# Fitting a nanobody to the strands of an SHSP domain

Exposed β-strands pose a mixed chemical problem: their backbones need hydrogen-bond partners, while their side chains place greasy and charged groups close together. The site here, on an SHSP domain-containing protein from Methylothermaceae, mixes valines and leucines with glutamates and arginines.

All structures and binding outcomes below are computed predictions, with nothing measured by experiment.

Target: MRQRDPLDWMWLQAIEMLEKAERFNRLFFQIQRSRARLPAWEPPVDMVETLNELHITAVLPGIRAEQVEVVIEGGMVRIAGERLPPVMPSTTQIHRLEIPFGRFERRIHLPPGRYELLHSEYQQGCLRISFRKRA

Starting nanobody: QVQLVESGGGLVQAGGSLRLSCAASGFTVSTKSMYWYRQAPGKEREWVAAIESGGGGTEYADSVKGRFTISRDNAKNTVYLQMNSLKPEDTAVYYCYVFYGRSYWGQGTQVTVSA

Folding the sequences together gives this model.
């Protein structure tokens, strides 16, 4: 799966914000929009394994801790939530807009094996999930 | 302080029904996805059911689909698991789970299904 969905999704979100707040015309971008379902961006993830544990770290900068969902579904971890866009007054001039915002979701298949969730926590812009490996 | 307290477990014959409750405090259950897990003796804890925040959908593990129903009562800040057509294989400690900045688990409630 290519990593182009977050960029396309961000531009669609930016256009929606402009339309809602100031009703700007479409001079900014000629983007074909669809409101049936907006794509979700995928946070970058590291997954590392030690002798007895499996550790996952996901980068989710600038979100409220309570807006993240973490669940284990049959050997897969699902990370989901929403990162709100920055407040952009009508006079905003965008020079760069690279950090994804809006709905995110990442499904992570664990390596073969049995795992027990030890804990998970969002702190300092990172979501950390730890598992104990079981025989 | 987030706290989850399960209740409603017990001994039931195969084919019977039970309803589990998970009373939550420290947050509003309607604002979070809520989950049930279970752990049989000697086995890993496994996901059973989920109910999404804000009136979203529900999801179930294949082993319980069609027999279990997760629901929420926002006025009581409580999540339920209605378990029907119970089988001996459903015998486990059942746990309520939420992620609210970190993972939180209840202490669990024992369900035992006899033949």
């Amino acid at each position: 799966m290519r990593q182009r969905d977050p960029l396309d999704w961000m531009w669609l979100q930016a256009i929606e914000m402009l339309e809602k707040a100031e009703r700007f015309n479409r001079l900014f971008f000629q983007i074909q929009r669809s409101r049936a379902r907006l794509p979700a961006w995928e946070p970058p993830v590291d997954m590392v394994e030690t002798l007895n544990e499996l550790h996952i770290t996901a980068v989710l900068p600038g979100i409220r801790a309570e807006q993240v969902e973490v669940v284990i579904e049959g050997g897969m971890v699902r990370i989901a939530g929403e990162r709100l866009p920055p407040v952009m007054p009508s006079t905003t001039q965008i020079h760069r807009l690279e950090i994804p915002f809006g709905r995110f979701e990442r499904r992570i298949h664990l390596p073969p094996g049995r795992y027990e969730l030890l804990h998970s926590e969002y702190q300092q812009g990172c979501l950390r999930i730890s598992f104990r490996k079981r025989a | 302080q987030v706290q989850l307290v399960e209740s409603g477990g017990g001994l039931v014959q195969a084919g019977g029904s039970l309803r589990l409750s998970c009373a939550a405090s420290g947050f509003t259950v309607s604002t979070k996805s809520m989950y049930w897990y279970r752990q049989a003796p000697g086995k890993e804890r496994e996901w059973v059911a989920a109910i999404e925040s804000g009136g979203g959908g529900t999801e179930y593990a294949d082993s319980v689909k069609g027999r279990f129903t997760i629901s929420r009562d926002n006025a009581k800040n409580t999540v339920y698991l209605q378990m029907n057509s119970l089988k001996p294989e459903d015998t486990a400690v059942y746990y309520c789970y939420v992620f609210y900045g970190r993972s939180y688990w209840g202490q669990g409630t024992q369900v035992t299904v006899s033949a």

Residues are numbered sequentially along each chain, not by an antibody scheme. Each mutant is made from, and compared with, the incumbent, the best design so far.

## CDR3 and the target backbone

Q: The binder's Tyr100 rests against target Glu66, and its Ser103 pairs backbone to backbone with target Ser120. Aspartate in place of Tyr100, with threonine in place of Ser103: good idea or bad idea?

A: Bad idea; predicted binding drops sharply, and no reliable binding geometry emerges. Aspartate may repel Glu66, or branched threonine may disturb the backbone pairing, but the effects cannot be separated. Neither edit is kept.

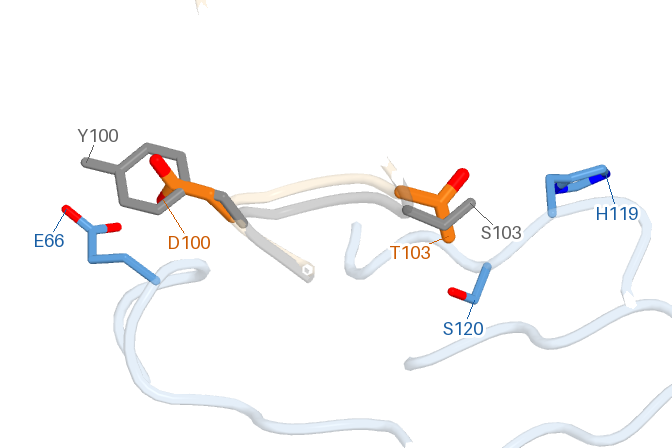
Aspartate in place of Tyr100 and threonine in place of Ser103, overlaid on the earlier pose, with old side chains gray, new ones orange, and target Glu66, His119 and Ser120 blue. These views use one predicted model apiece and draw its polar contacts as dashes; the text counts only contacts that most of the models share.

Q: Does asparagine in place of Ser103, the backbone partner of target Ser120, impair binding?

A: No, it improves predicted binding, and this mutant becomes the incumbent. Asn103 keeps the pairing, adds hydrogen bonds to the backbone and side chain of Ser120, and touches target Leu117. The binder's Tyr97 also settles against target Val70. The longer amide probably reaches partners that serine cannot.

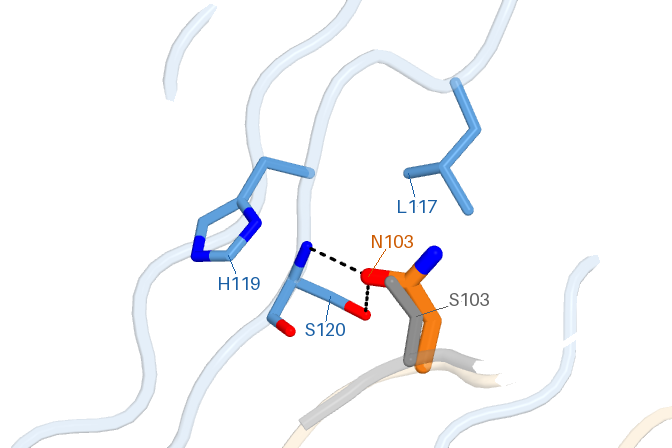
Asparagine in place of Ser103, with target Leu117, His119 and Ser120.

## CDR1 and CDR2

Q: The binder's Thr31 only grazes target Glu66, and its Glu52 has no lasting partner. With serine in place of Thr31 and lysine in place of Glu52, does the nanobody attach better?

A: Yes, it is predicted to attach better, and both edits carry forward. Ser31 still grazes Glu66 and Lys52 finds no consistent contact, so the contacts do not explain the gain.

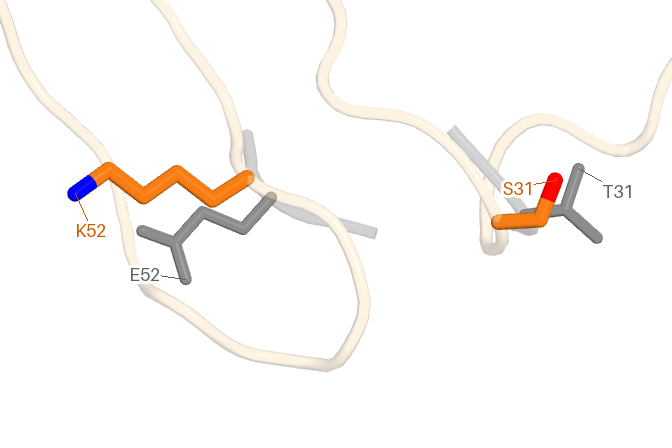
Serine in place of Thr31 and lysine in place of Glu52, with no target residue near enough to draw.

Q: In CDR1, the backbone of Ser33 hydrogen-bonds to target Glu69, and Tyr35 leans on target Val71. Glutamate in place of Ser33, with valine in place of Tyr35: good idea or bad idea?

A: Good idea; computed affinity rises, and this is the new incumbent. Glu33 keeps the backbone bond, lies against Glu69 and Val71, and forms a salt bridge with target Arg78. Val35 still touches Val71. The bridge plausibly outweighs repulsion from target Glu69 and Glu73, though this mutant alone cannot assign credit to either edit.

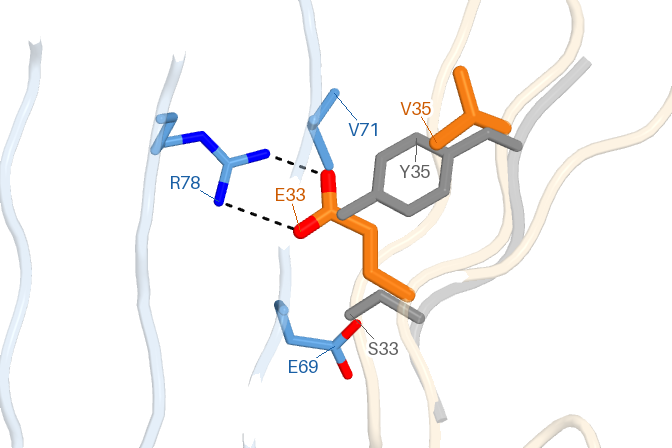
Glutamate in place of Ser33 and valine in place of Tyr35, with target Glu69, Val71 and Arg78.

## Around the hydrophobic patch

Q: In CDR2, Glu59 sits near the like-charged target Glu73. In CDR3, Phe99 nestles among target Val68, Val70, Ser120, Glu121, Tyr122 and Leu127. Does lysine in place of Glu59, with serine in place of Phe99, impair binding?

A: Yes, predicted binding is severely impaired, and the incumbent stays. The mutant cannot be placed with confidence. Small, polar serine probably leaves the greasy patch uncovered, masking any benefit from the charge reversal, but neither edit is isolated.

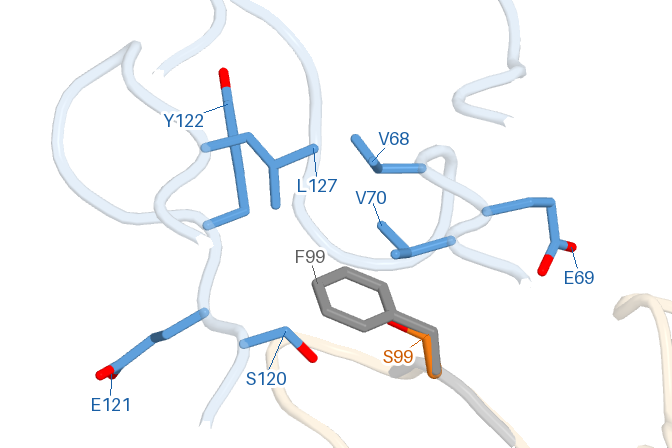
Serine in place of Phe99, overlaid on the earlier pose, with target Val68, Val70, Tyr122 and Leu127.

Q: The binder's Phe99 covers that patch, and its Arg102 lies along target Glu121. With valine in place of Phe99 and glycine in place of Arg102, does the nanobody attach better?

A: No, it is predicted to attach far less well, and both edits are dropped. Its position is uncertain. Valine offers less surface than the ring, while glycine removes a side chain and may loosen the loop.

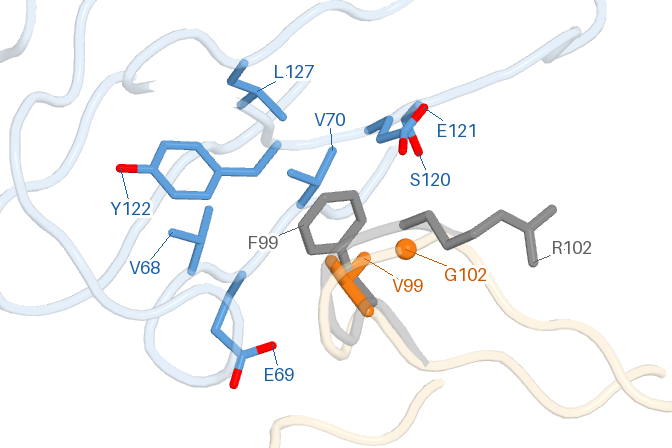
Valine in place of Phe99 and glycine in place of Arg102, overlaid on the earlier pose, with target Val70, Glu121 and Tyr122.

Q: Tyrosine in place of Phe99, whose ring meets target Val68, Val70 and Leu127: good idea or bad idea?

A: Bad idea; modelled binding falls steeply, so phenylalanine stays. No dependable complex emerges. Tyrosine adds only a hydroxyl, which suggests that the patch lacks either room or a hydrogen-bond partner for it.

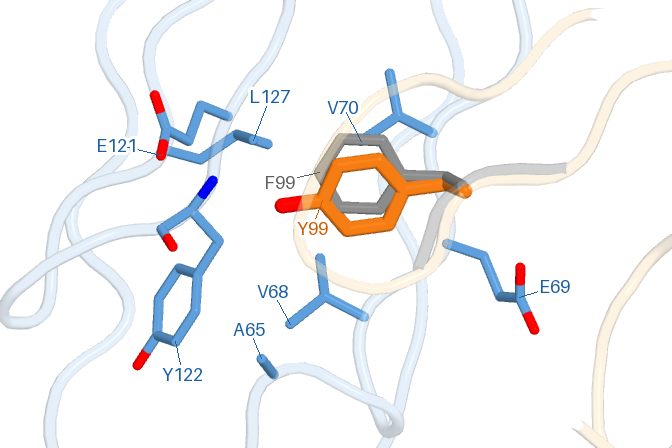
Tyrosine in place of Phe99, overlaid on the earlier pose, with target Ala65, Val68, Val70, Tyr122 and Leu127.

Q: Does valine in place of Phe99, as the only edit at the contact with target Val70 and Tyr122, impair binding?

A: Yes, computed binding is greatly impaired, and the edit is discarded. The nanobody adopts a different pose, with Val99 against target Ile72 and Leu117. Valine is therefore costly even with the binder's Arg102 intact, probably because it is too short to fill the ring's space.

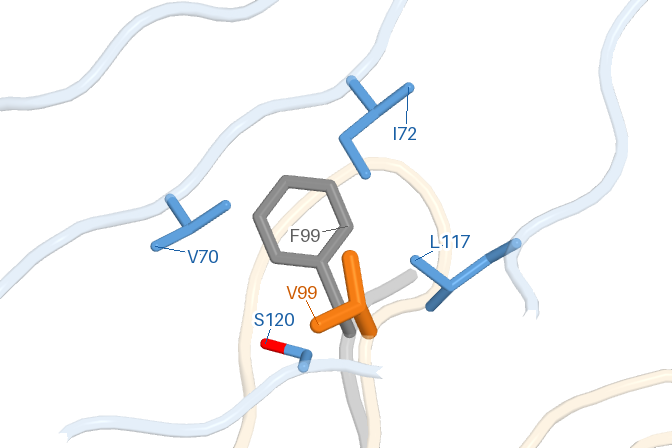
Valine in place of Phe99, with the old binder overlaid on the new pose beside target Val70, Ile72, Leu117 and Ser120.

Q: With isoleucine in place of Phe99, the ring spanning the patch around target Val70 and Tyr122, does the nanobody attach better?

A: No, it is expected to attach much less well, and the incumbent stands. The pose again shifts, and Ile99 meets target Val70, Ile72 and Leu117. Hydrophobicity alone seems unable to substitute for a broad, flat ring.

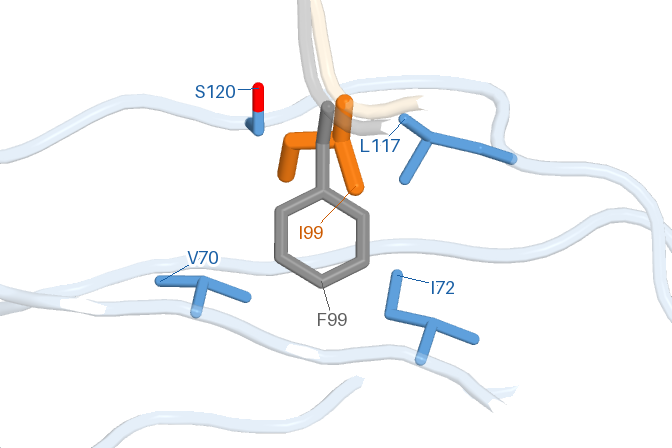
Isoleucine in place of Phe99, with the old binder overlaid on the new pose beside target Val70, Ile72, Leu117 and Ser120.

## Across the CDR1 and CDR3 contacts

Q: The binder's Lys32 forms a salt bridge with target Glu69 and hydrogen-bonds to the backbone of target Glu66 and Val68. Its Asn103 engages target Leu117 and Ser120. Histidine in place of Lys32, with glutamine in place of Asn103: good idea or bad idea?

A: Bad idea; predicted binding drops heavily, and neither edit is kept. No trustworthy arrangement is found. Histidine is shorter than lysine and mostly neutral, while glutamine may carry its amide past Ser120. Either could account for the loss.

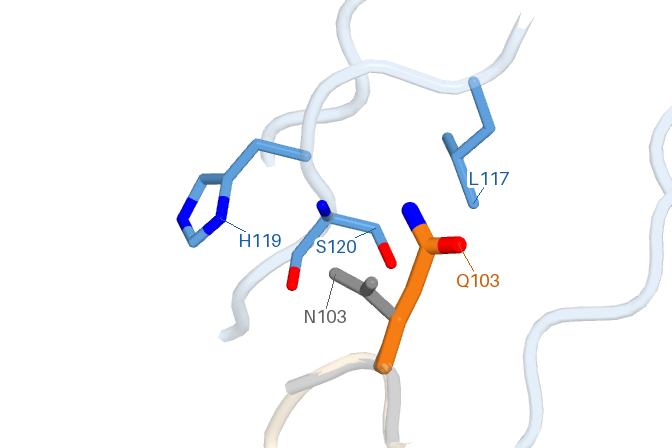
Glutamine in place of Asn103, overlaid on the earlier pose, with target Leu117, His119 and Ser120.

Q: Does isoleucine in place of Lys32, the partner of target Glu69 and the nearby backbone, impair binding?

A: Yes, modelled binding is badly impaired, so lysine stays. The mutant has no convincing placement. Isoleucine's side chain can form neither a salt bridge nor hydrogen bonds, which points to lysine's charged tip as an anchor.

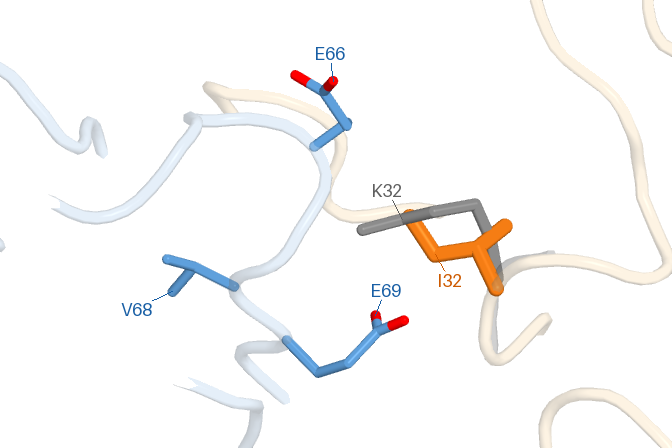
Isoleucine in place of Lys32, overlaid on the earlier pose, with target Glu66, Val68 and Glu69.

Q: The binder's Glu33 touches target Glu69 and Val71 and pairs with target Arg78. With tyrosine in place of Glu33, does the nanobody attach better?

A: No, predicted attachment is far weaker, and the edit is dropped. The geometry remains unresolved. A neutral ring cannot keep the salt bridge, and its bulk may also crowd the target strand.

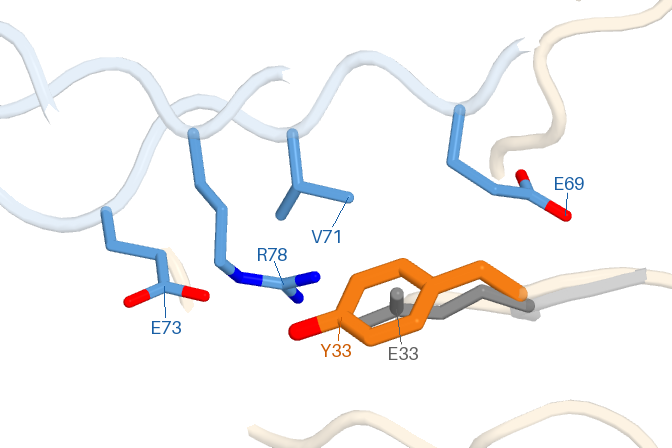
Tyrosine in place of Glu33, overlaid on the earlier pose, with target Glu69, Val71, Glu73 and Arg78.

Q: Leucine in place of Phe99, the ring seated among target Val68, Val70, Tyr122 and Leu127: good idea or bad idea?

A: Bad idea; computed affinity falls a long way, and the incumbent is unchanged. No reliable pose results. Leucine branches farther from the backbone than valine or isoleucine, so their shared problem is more likely the missing ring than the branch position.

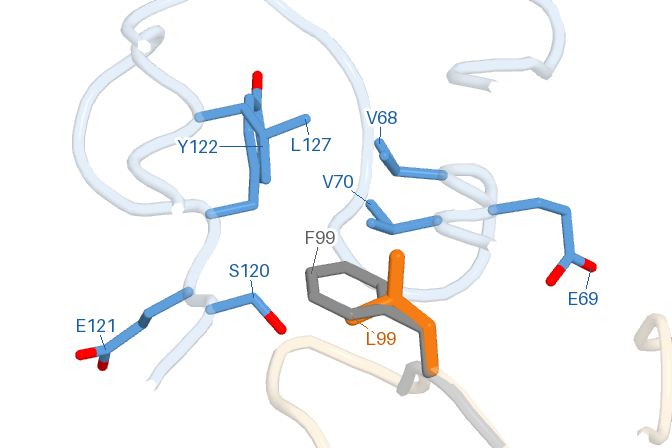
Leucine in place of Phe99, overlaid on the earlier pose, with target Val68, Val70, Tyr122 and Leu127.

Q: Serine in place of Glu33 restores the starting residue at the position that meets target Glu69, Val71 and Arg78. Does it impair binding?

A: Yes, predicted binding is strongly impaired, so glutamate stays. Ser33 hydrogen-bonds to Glu69 through both backbone and side chain, but loses the Arg78 bridge and the close packing. Because the binder's Val35 is unchanged, this isolates the value of Glu33 in the incumbent, probably owed to those lost contacts.

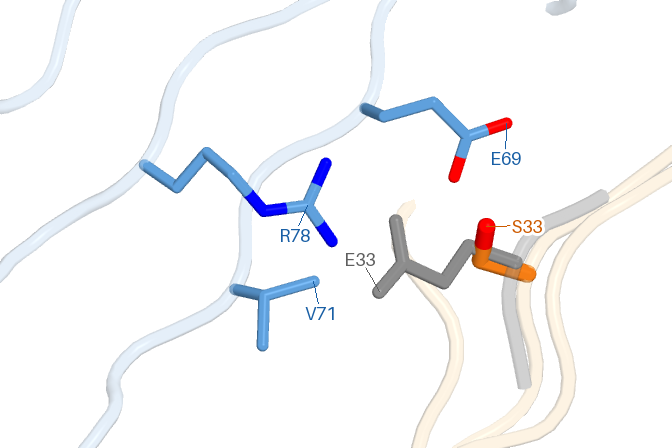
Serine in place of Glu33, with target Glu69, Val71 and Arg78.

Q: The binder's Phe99 occupies the hydrophobic patch, and its Asn103 bonds to target Ser120. With tyrosine in place of Phe99 and glycine in place of Asn103, does the nanobody attach better?

A: No, it is predicted to attach far less well, and neither edit is retained. Its placement is unclear. Tyrosine alone already causes a large loss, so any further cost of removing the amide is unknown.

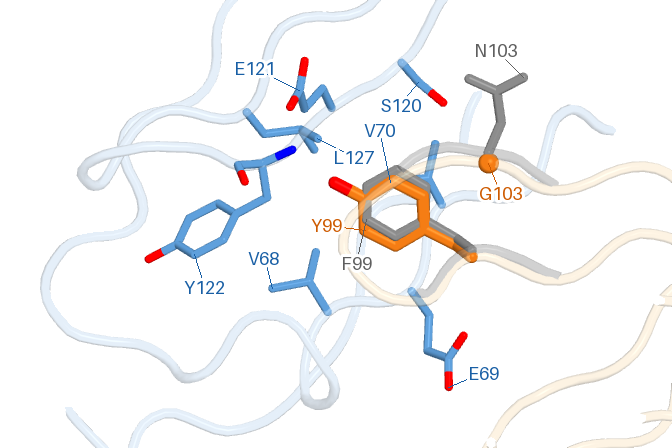
Tyrosine in place of Phe99 and glycine in place of Asn103, overlaid on the earlier pose, with target Val70, Ser120, Tyr122 and Leu127.

## The whole interface

The best design is the fourth mutant, which carries Ser31, Glu33, Val35, Lys52 and Asn103. It is predicted to bind far better than the starting nanobody, with a confidently modelled interface.

Final nanobody: QVQLVESGGGLVQAGGSLRLSCAASGFTVSSKEMVWYRQAPGKEREWVAAIKSGGGGTEYADSVKGRFTISRDNAKNTVYLQMNSLKPEDTAVYYCYVFYGRNYWGQGTQVTVSA

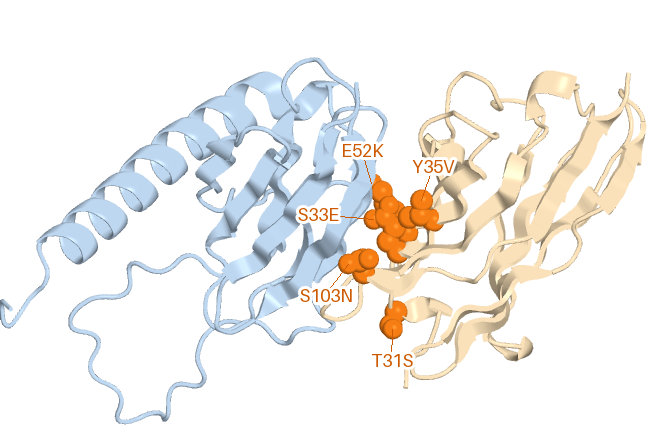
The final complex, with the target pale blue, the binder pale orange, and side chains that differ from the start as orange spheres.

The predictions favor a binder that combines backbone hydrogen bonding with a closely fitted hydrophobic core. The binder's Tyr37 and Tyr97 bond to the backbone of target Ile72 and Val70, while its Gly101 and Asn103 pair with target Tyr122 and Ser120. At binder position 103, asparagine is preferred over serine. At position 99, phenylalanine is favored over every alternative tried.

In CDR1, the predictions favor matched charges: lysine at 32 for target Glu69 and the neighboring backbone, and glutamate at 33 for target Arg78. The separate contributions of the binder's Ser31, Val35 and Lys52 are unknown, and Lys52 ends up near the like charges of target Arg78 and Arg107.

The edits to avoid, by these predictions, are an aliphatic or hydroxyl-bearing side chain at 99 and uncharged replacements at 32 or 33 that give up the salt bridges.